The starting design is a 94-residue minibinder against Cas2, a CRISPR-associated endonuclease from Betaproteobacteria. Every structure and binding change described here is a computational prediction, not an observation.

Target sequence: MTTTRPRLTRWHIAYDIADPRRLRRVERALAAVGERVHNSLFVCELSAAELSALQTRLDERIDAGADVLRYTPLCRRDEARLRHLGRSASPDRADAWIV

Starting binder sequence: PETIKLRRGSSKKRLVKFVFDFGEKNGVEDKFIAVDLATVAYLAVEEFKEMTPDSVDEYSVSMELVGEIVTVTVSSGGEVYVEGDLDLEEARSR

Co-folded model of the target and the binder:
């Protein structure tokens, strides 16, 4: 018996928050749904609905004129220039870098 | 070039720290460009994991800046499996 689950995508969520109070509120919201992997960088694994809800909550907590949020999907084939250089393969172009 | 040796079970934090340290050493001043580098490195590692069986447990991630291009390579057993690039000039224009 196969159970169907929501599709999850991993995201790098990076930020630059000018005000310490806003920073703590942003970090608290991110910590509820993901893991800090470096200063100002979280990895979150989210469904489309969860991402939308998070975006709404973070938008409520920042000052758009002073703060920066950046969401980068960790989607293997659409986000990086990668080339396979394997035992039995000739070098080929990886997926094109598209931003 | 800078290199870190990892295992399949290694924390994402180790890879990300390596990338940020590389950026700092090489004058990558914008944290969002450093995040872009971390994204390329992460994706290269995930591709390596998809290409290789679980019995290939150890791998190395190398980064090198030549001109304005950072190249990320993932290798194991003396062979390079994945290579990714980030053009710093393009990244800065975002």

The binder lays helices 1 and 2 across the target's strands. Helix 1 meets target E35, V37, H38 and L41, while helix 2 runs from around target A14 and D16 to R76 and H84. The binder's strand 4 pairs backbone to backbone with target R81, R83 and L85. Each variant is compared with the reference, the best design so far, which at first is the starting design.

## Variant 1: V16Y

Binder V16, in helix 1, packs against target V37 and H38. Can the V16Y variant out-bind the reference?

No, it is predicted to fall far short. No reliable bound arrangement emerges, so there are no new contacts to inspect. Tyrosine is much larger than valine and may be hard to accommodate in this particular design.

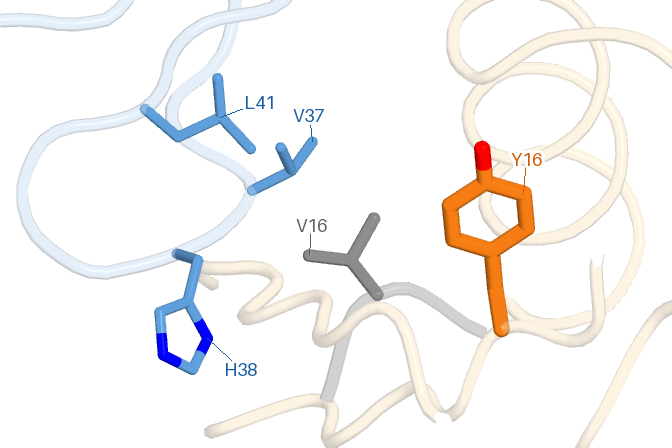
V16Y laid onto the earlier design's pose near target V37, H38 and L41, with the old side chain gray, the new one orange and target residues blue. Only one of the repeated predictions is pictured each time, with dashes for its possible hydrogen bonds; the text goes by what most predictions agree on, which may be fewer bonds.

## Variant 2: E47R, D54E, T73R

Binder E47, in helix 2, hydrogen-bonds to and packs against target H84. D54 in a loop and T73 in strand 3 have no lasting contact with the target. Would dropping the E47R, D54E, T73R variant mean missing a better binder?

No, predicted binding declines sharply, and the complex has no dependable pose. Placing arginine near the target's arginine-rich stretch is a plausible cause, though this variant cannot separate the three mutations.

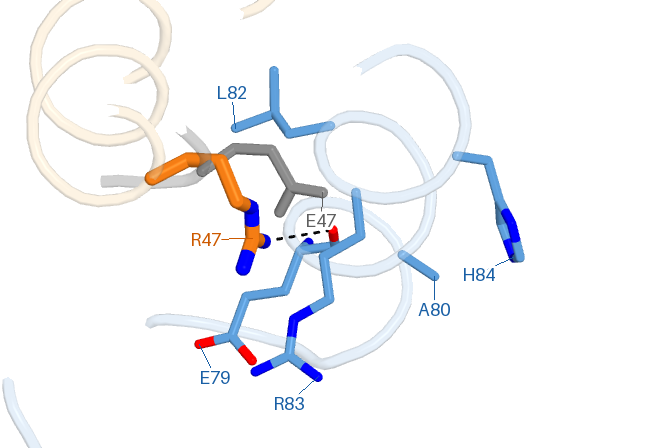
E47R with target E79, A80, L82, R83 and H84.

## Variant 3: V35I, E83K, D85E

Binder V35, in helix 2, packs against target A14 and L41. In strand 4, E83 pairs with the backbone of target R83 and rests against that residue, while D85 pairs with the backbone of target R81. What do V35I, E83K and D85E do to the interaction?

They loosen it greatly in the prediction. I35 keeps the same partners, but K83 only grazes target L85 and G86, and E85 now packs against target R83 and H84, forming a salt bridge with R83. The backbone pairing at both positions is gone, suggesting that the strand has slipped. Repulsion between lysine and target R83 could contribute, but no mutation is tested alone.

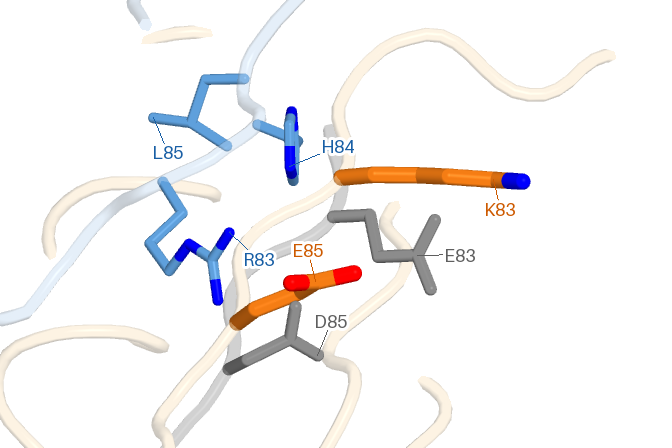
E83K and D85E with target R83, H84 and L85.

## Variant 4: G84F

Binder G84, in strand 4, only brushes target R81 and L82. How does binding shift, if at all, with G84F?

Predicted binding shifts downward. F84 packs against target L82, but the binder moves: E47 loses its packing on target H84, and V80 and Y81 lose their packing and backbone bond, respectively, with target L85. The rigid ring seems to gain its contact at the expense of the surrounding interface.

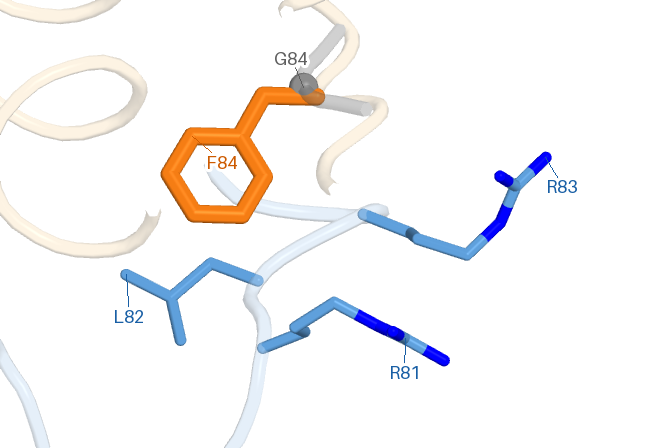
G84F with target R81, L82 and R83, the old binder laid onto the new pose.

## Variant 5: G84A

The same binder glycine, lightly touching target R81 and L82, now becomes alanine. Does G84A strengthen, weaken or preserve binding?

It preserves binding, by the computed estimate. A84 packs against target L82. A methyl group is apparently small enough to fit without disturbing the strand, but adds little.

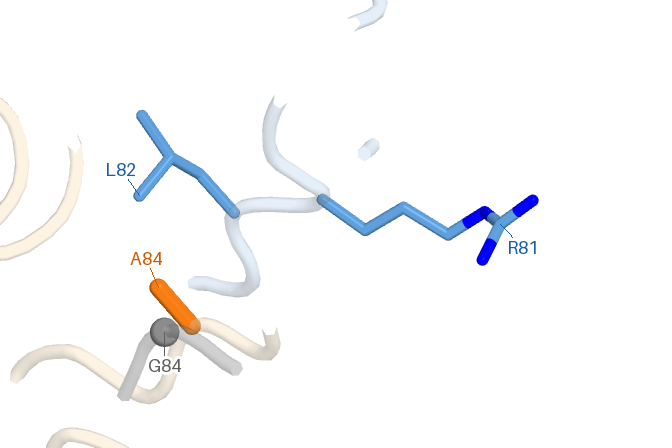
G84A with target R81 and L82.

## Variant 6: F32V, Y42E, R94F

In helix 2, binder F32 packs against target A14, Y15, D16, V68 and R70, while Y42 hydrogen-bonds to target R10 and rests on L74. Binder R94, at the chain's end, touches target V99. Can the F32V, Y42E, R94F variant out-bind the reference?

No, it falls far short in the prediction, with no trustworthy placement on the target. Removing both aromatic rings from helix 2 probably costs much of its packing, although the individual effects are unknown.

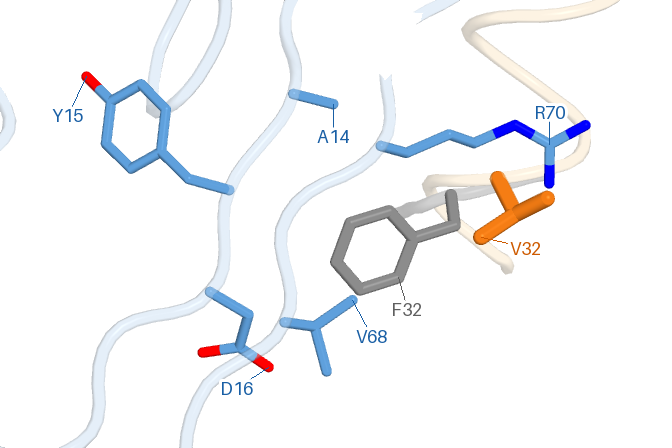
F32V with target A14, Y15, D16, V68 and R70.

## Variant 7: F20M

Binder F20, in helix 1, lies against target H38 and L41. Would setting F20M aside mean missing a better binder?

No, it is predicted to bind about the same. M20 keeps the contact with target H38 but not L41, and binder K12 gains packing on target V37. A flexible nonpolar side chain seems an adequate substitute for the ring.

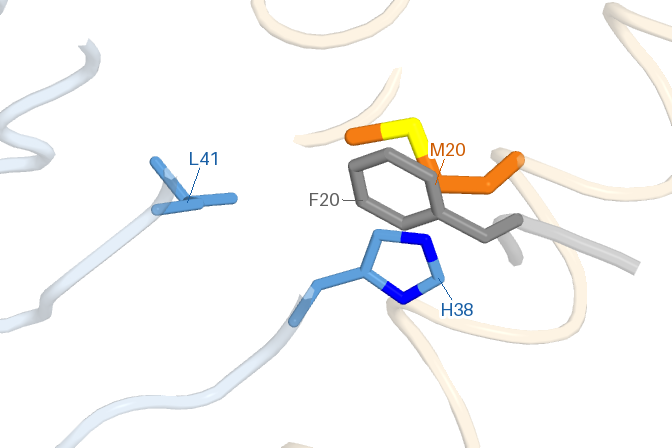
F20M with target H38 and L41.

## Variant 8: F20Y

F20Y adds a hydroxyl to that same binder ring beside target H38 and L41. What does it do to the interaction?

It loosens the modelled interaction. Y20 retains both partners, but binder K13 loses its packing and salt bridge with target E35. The hydroxyl may nudge helix 1, though the local contacts do not show why it would.

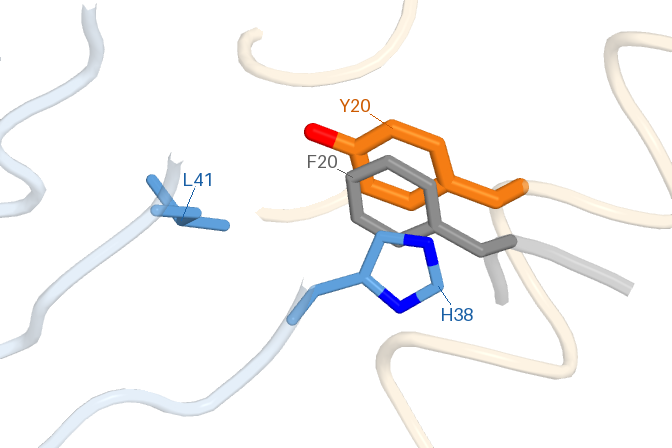
F20Y with target H38 and L41.

## Variant 9: V80A

Binder V80, in strand 4, packs against target L85. Which way, if any, does binding move with V80A?

Predicted binding moves upward. A80 only skims target G86, while binder E47 gains packing on target R76 and F20 loses it on target L41. A smaller side chain may let the binder settle differently, but these contacts do not clearly explain the gain. V80A is carried forward in the new reference.

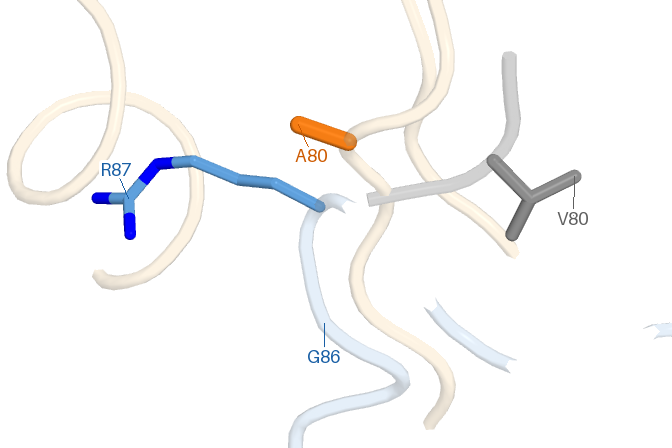
V80A with target G86 and R87, the old binder laid onto the new pose.

## Variant 10: V16Y, D36E, D85E

Binder V16 packs against target V37 and H38, D36 in helix 2 forms a salt bridge with target R70, and D85 pairs with the backbone of target R81. Do V16Y, D36E and D85E together strengthen, weaken or preserve binding?

They strengthen it, by the computed estimate. Y16 hydrogen-bonds to target H12 and packs against H12, V37 and L41. E36 has no persistent target contact, and E85 keeps the backbone pairing. Binder K12 trades target H12 for a salt bridge with E35, K13 stops packing on that glutamate, and F20 regains target L41.

Tyrosine's ring and hydroxyl look well suited to this partly polar patch. Yet V16Y alone fared very poorly in the starting design, so its effect seems to depend on V80A or the accompanying mutations, and it cannot take sole credit. All three join V80A in the new reference.

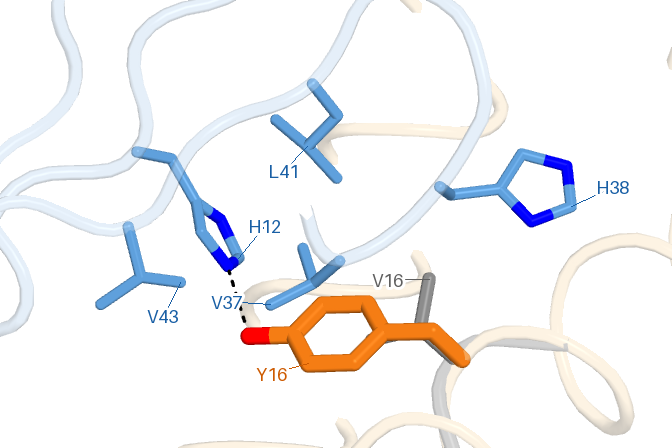
V16Y with target H12, V37, H38, L41 and V43.

## Variant 11: L43E

Binder L43, in helix 2, nestles against target L74, C75, R76 and E79. Can L43E out-bind the reference?

No, it is predicted to fall far behind, and no convincing complex forms. Glutamate probably replaces useful nonpolar packing with a partly buried charge near target E79, a cost that neighbouring R76 does not appear to offset.

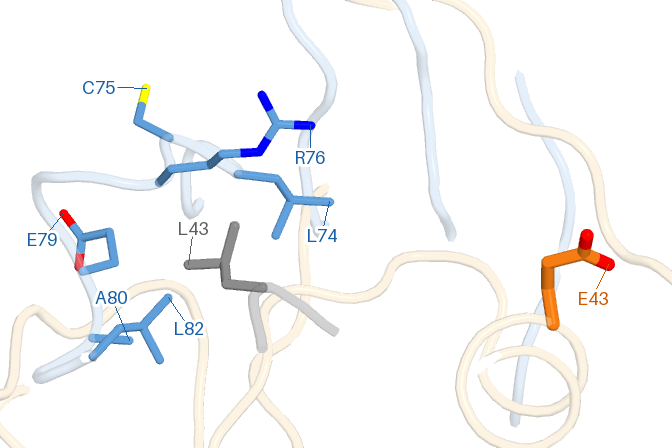
L43E laid onto the earlier design's pose, with target L74, C75, R76, E79, A80 and L82.

## Variant 12: Y16L, Y81F, V82A

Binder Y16 hydrogen-bonds to target H12 and packs against H12, V37 and L41. In strand 4, Y81 pairs with the backbone of target L85, and V82 lightly touches target L82, R83 and L85. Would discarding the Y16L, Y81F, V82A variant mean missing a better binder?

No, predicted binding drops steeply. L16 packs only against target V37, F81 loses the backbone bond, and A82 just grazes target L85. Binder K12 returns to target H12, and K13 takes over the salt bridge with target E35. Binder E46 loses its salt bridge to target R10, and E47 its hydrogen bond to target H84. Changes in both helix 1 and strand 4 could be responsible.

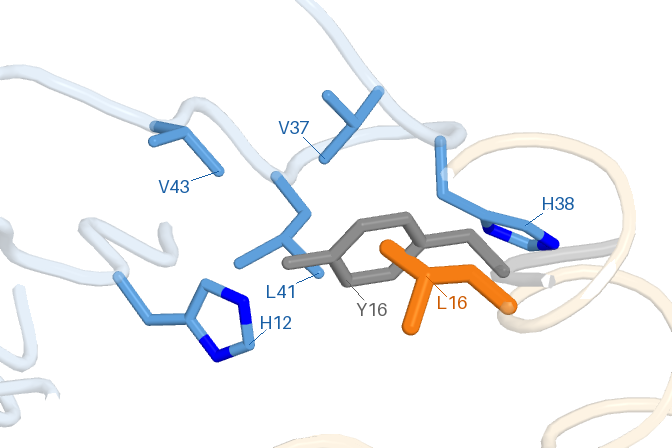
Y16L with target H12, V37, H38, L41 and V43.

## Variant 13: E46Y, M51T, G84L

In helix 2, binder E46 forms a salt bridge with target R10, and M51 brushes target H84. Binder G84 lightly touches target R81 and L82. What do E46Y, M51T and G84L do to the interaction?

Nothing notable: the predicted interaction holds. Y46 only grazes target R10, and neither T51 nor L84 keeps a steady contact. The binder shifts, losing the links from E47 to target H84 and the salt bridge from E50 to target R76. The contacts do not explain why these losses cost so little. The reference stays unchanged.

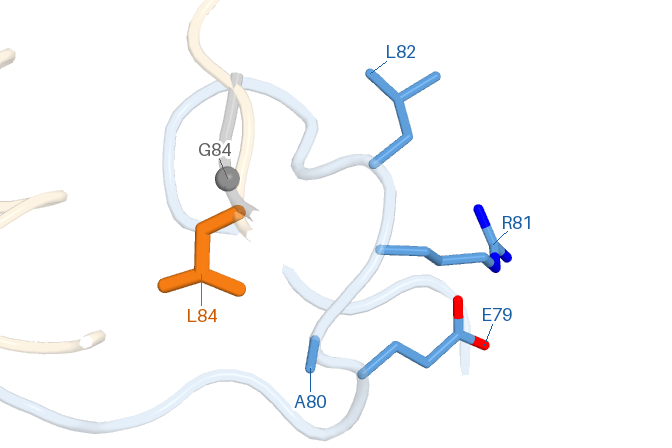
G84L with target E79, A80, R81 and L82.

## Variant 14: E47R

In the reference, binder E47 forms a salt bridge with target R76, and both hydrogen-bonds to and packs against target H84. How does binding shift, if at all, with E47R alone?

It shifts far downward in the prediction, leaving no credible pose. Since the previous variant tolerates losing the H84 contacts, the likelier problem is a long, positive side chain beside target R76. This also fits variant 2.

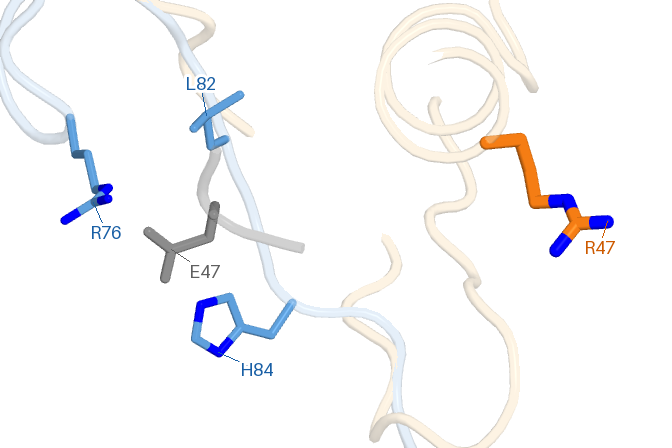
E47R laid onto the earlier design's pose, with target R76, L82 and H84.

## Variant 15: K13V, E50I, E83Q

Binder K13, in helix 1, now only skims target E35, R36 and V37. E50, in helix 2, packs against target R76 and forms a salt bridge with it. E83 makes a backbone bond and a salt bridge with target R83 and rests on L85. Do K13V, E50I and E83Q strengthen, weaken or preserve binding?

They preserve it, by the computed estimate. V13 brushes target V37, I50 still packs against target R76, and Q83 keeps the backbone bond and the contact with target L85. The salt bridges appear dispensable when packing and strand pairing survive. These mutations are not carried forward.

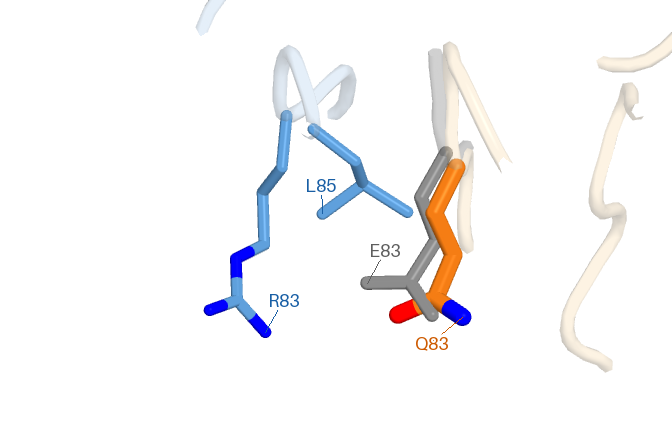
E83Q with target R83 and L85.

## Variant 16: F32Y

Binder F32 sits against target A14, Y15, D16, V68 and R70. Can F32Y out-bind the reference?

No, it is predicted to fall short. Y32 keeps target A14, V68 and R70 but loses Y15 and D16. Binder K31 loses its salt bridge to target D16 and hydrogen bond to S40, and binder V35 trades target A14 for H12. The extra hydroxyl probably unseats the ring and its neighbours.

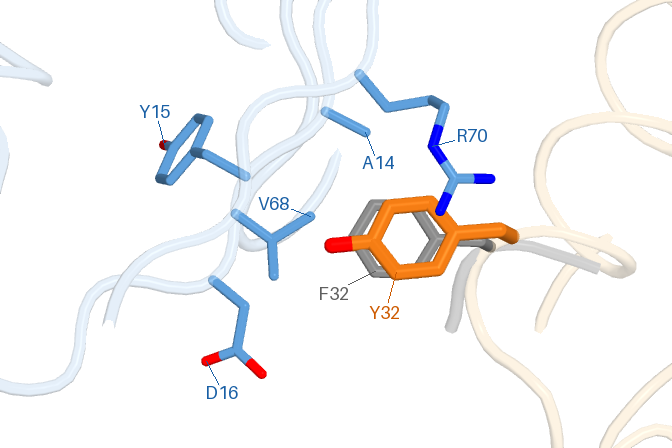
F32Y with target A14, Y15, D16, V68 and R70.

## The overall result

The best design is variant 10, which carries V16Y, D36E, V80A and D85E. It is predicted to bind far better than the starting design, with a confidently modelled interface.

Final binder sequence: PETIKLRRGSSKKRLYKFVFDFGEKNGVEDKFIAVELATVAYLAVEEFKEMTPDSVDEYSVSMELVGEIVTVTVSSGGEAYVEGELDLEEARSR

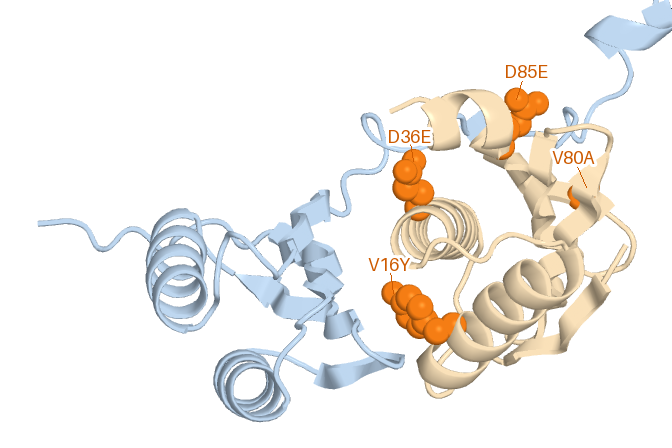
The whole final complex, with the target pale blue, the binder pale orange and side chains that differ from the start as orange spheres.

## What this target wants

The predictions favor nonpolar packing along binder helix 2: phenylalanine at 32 against target A14, V68 and R70, and leucine at 43 against target L74 through R76. Polar links accompany that packing, from binder K31 to target D16 and S40, T39 to target H12, and Y42 to target R10. Glutamate at binder 47 suits target R76 and H84.

In helix 1, the predictions favor phenylalanine or methionine at 20. Tyrosine at 16 reaches target H12, but is favored only in company with the other retained mutations. In strand 4, they favor alanine over valine at 80, glycine or alanine at 84, and intact backbone pairing from 81, 83 and 85. The negative charges at binder 50 and 83 appear optional.

The predictions argue against glutamate at binder 43, arginine at 47, tyrosine at 20 or 32, phenylalanine at 84, and combinations that pull strand 4 away from its backbone partners.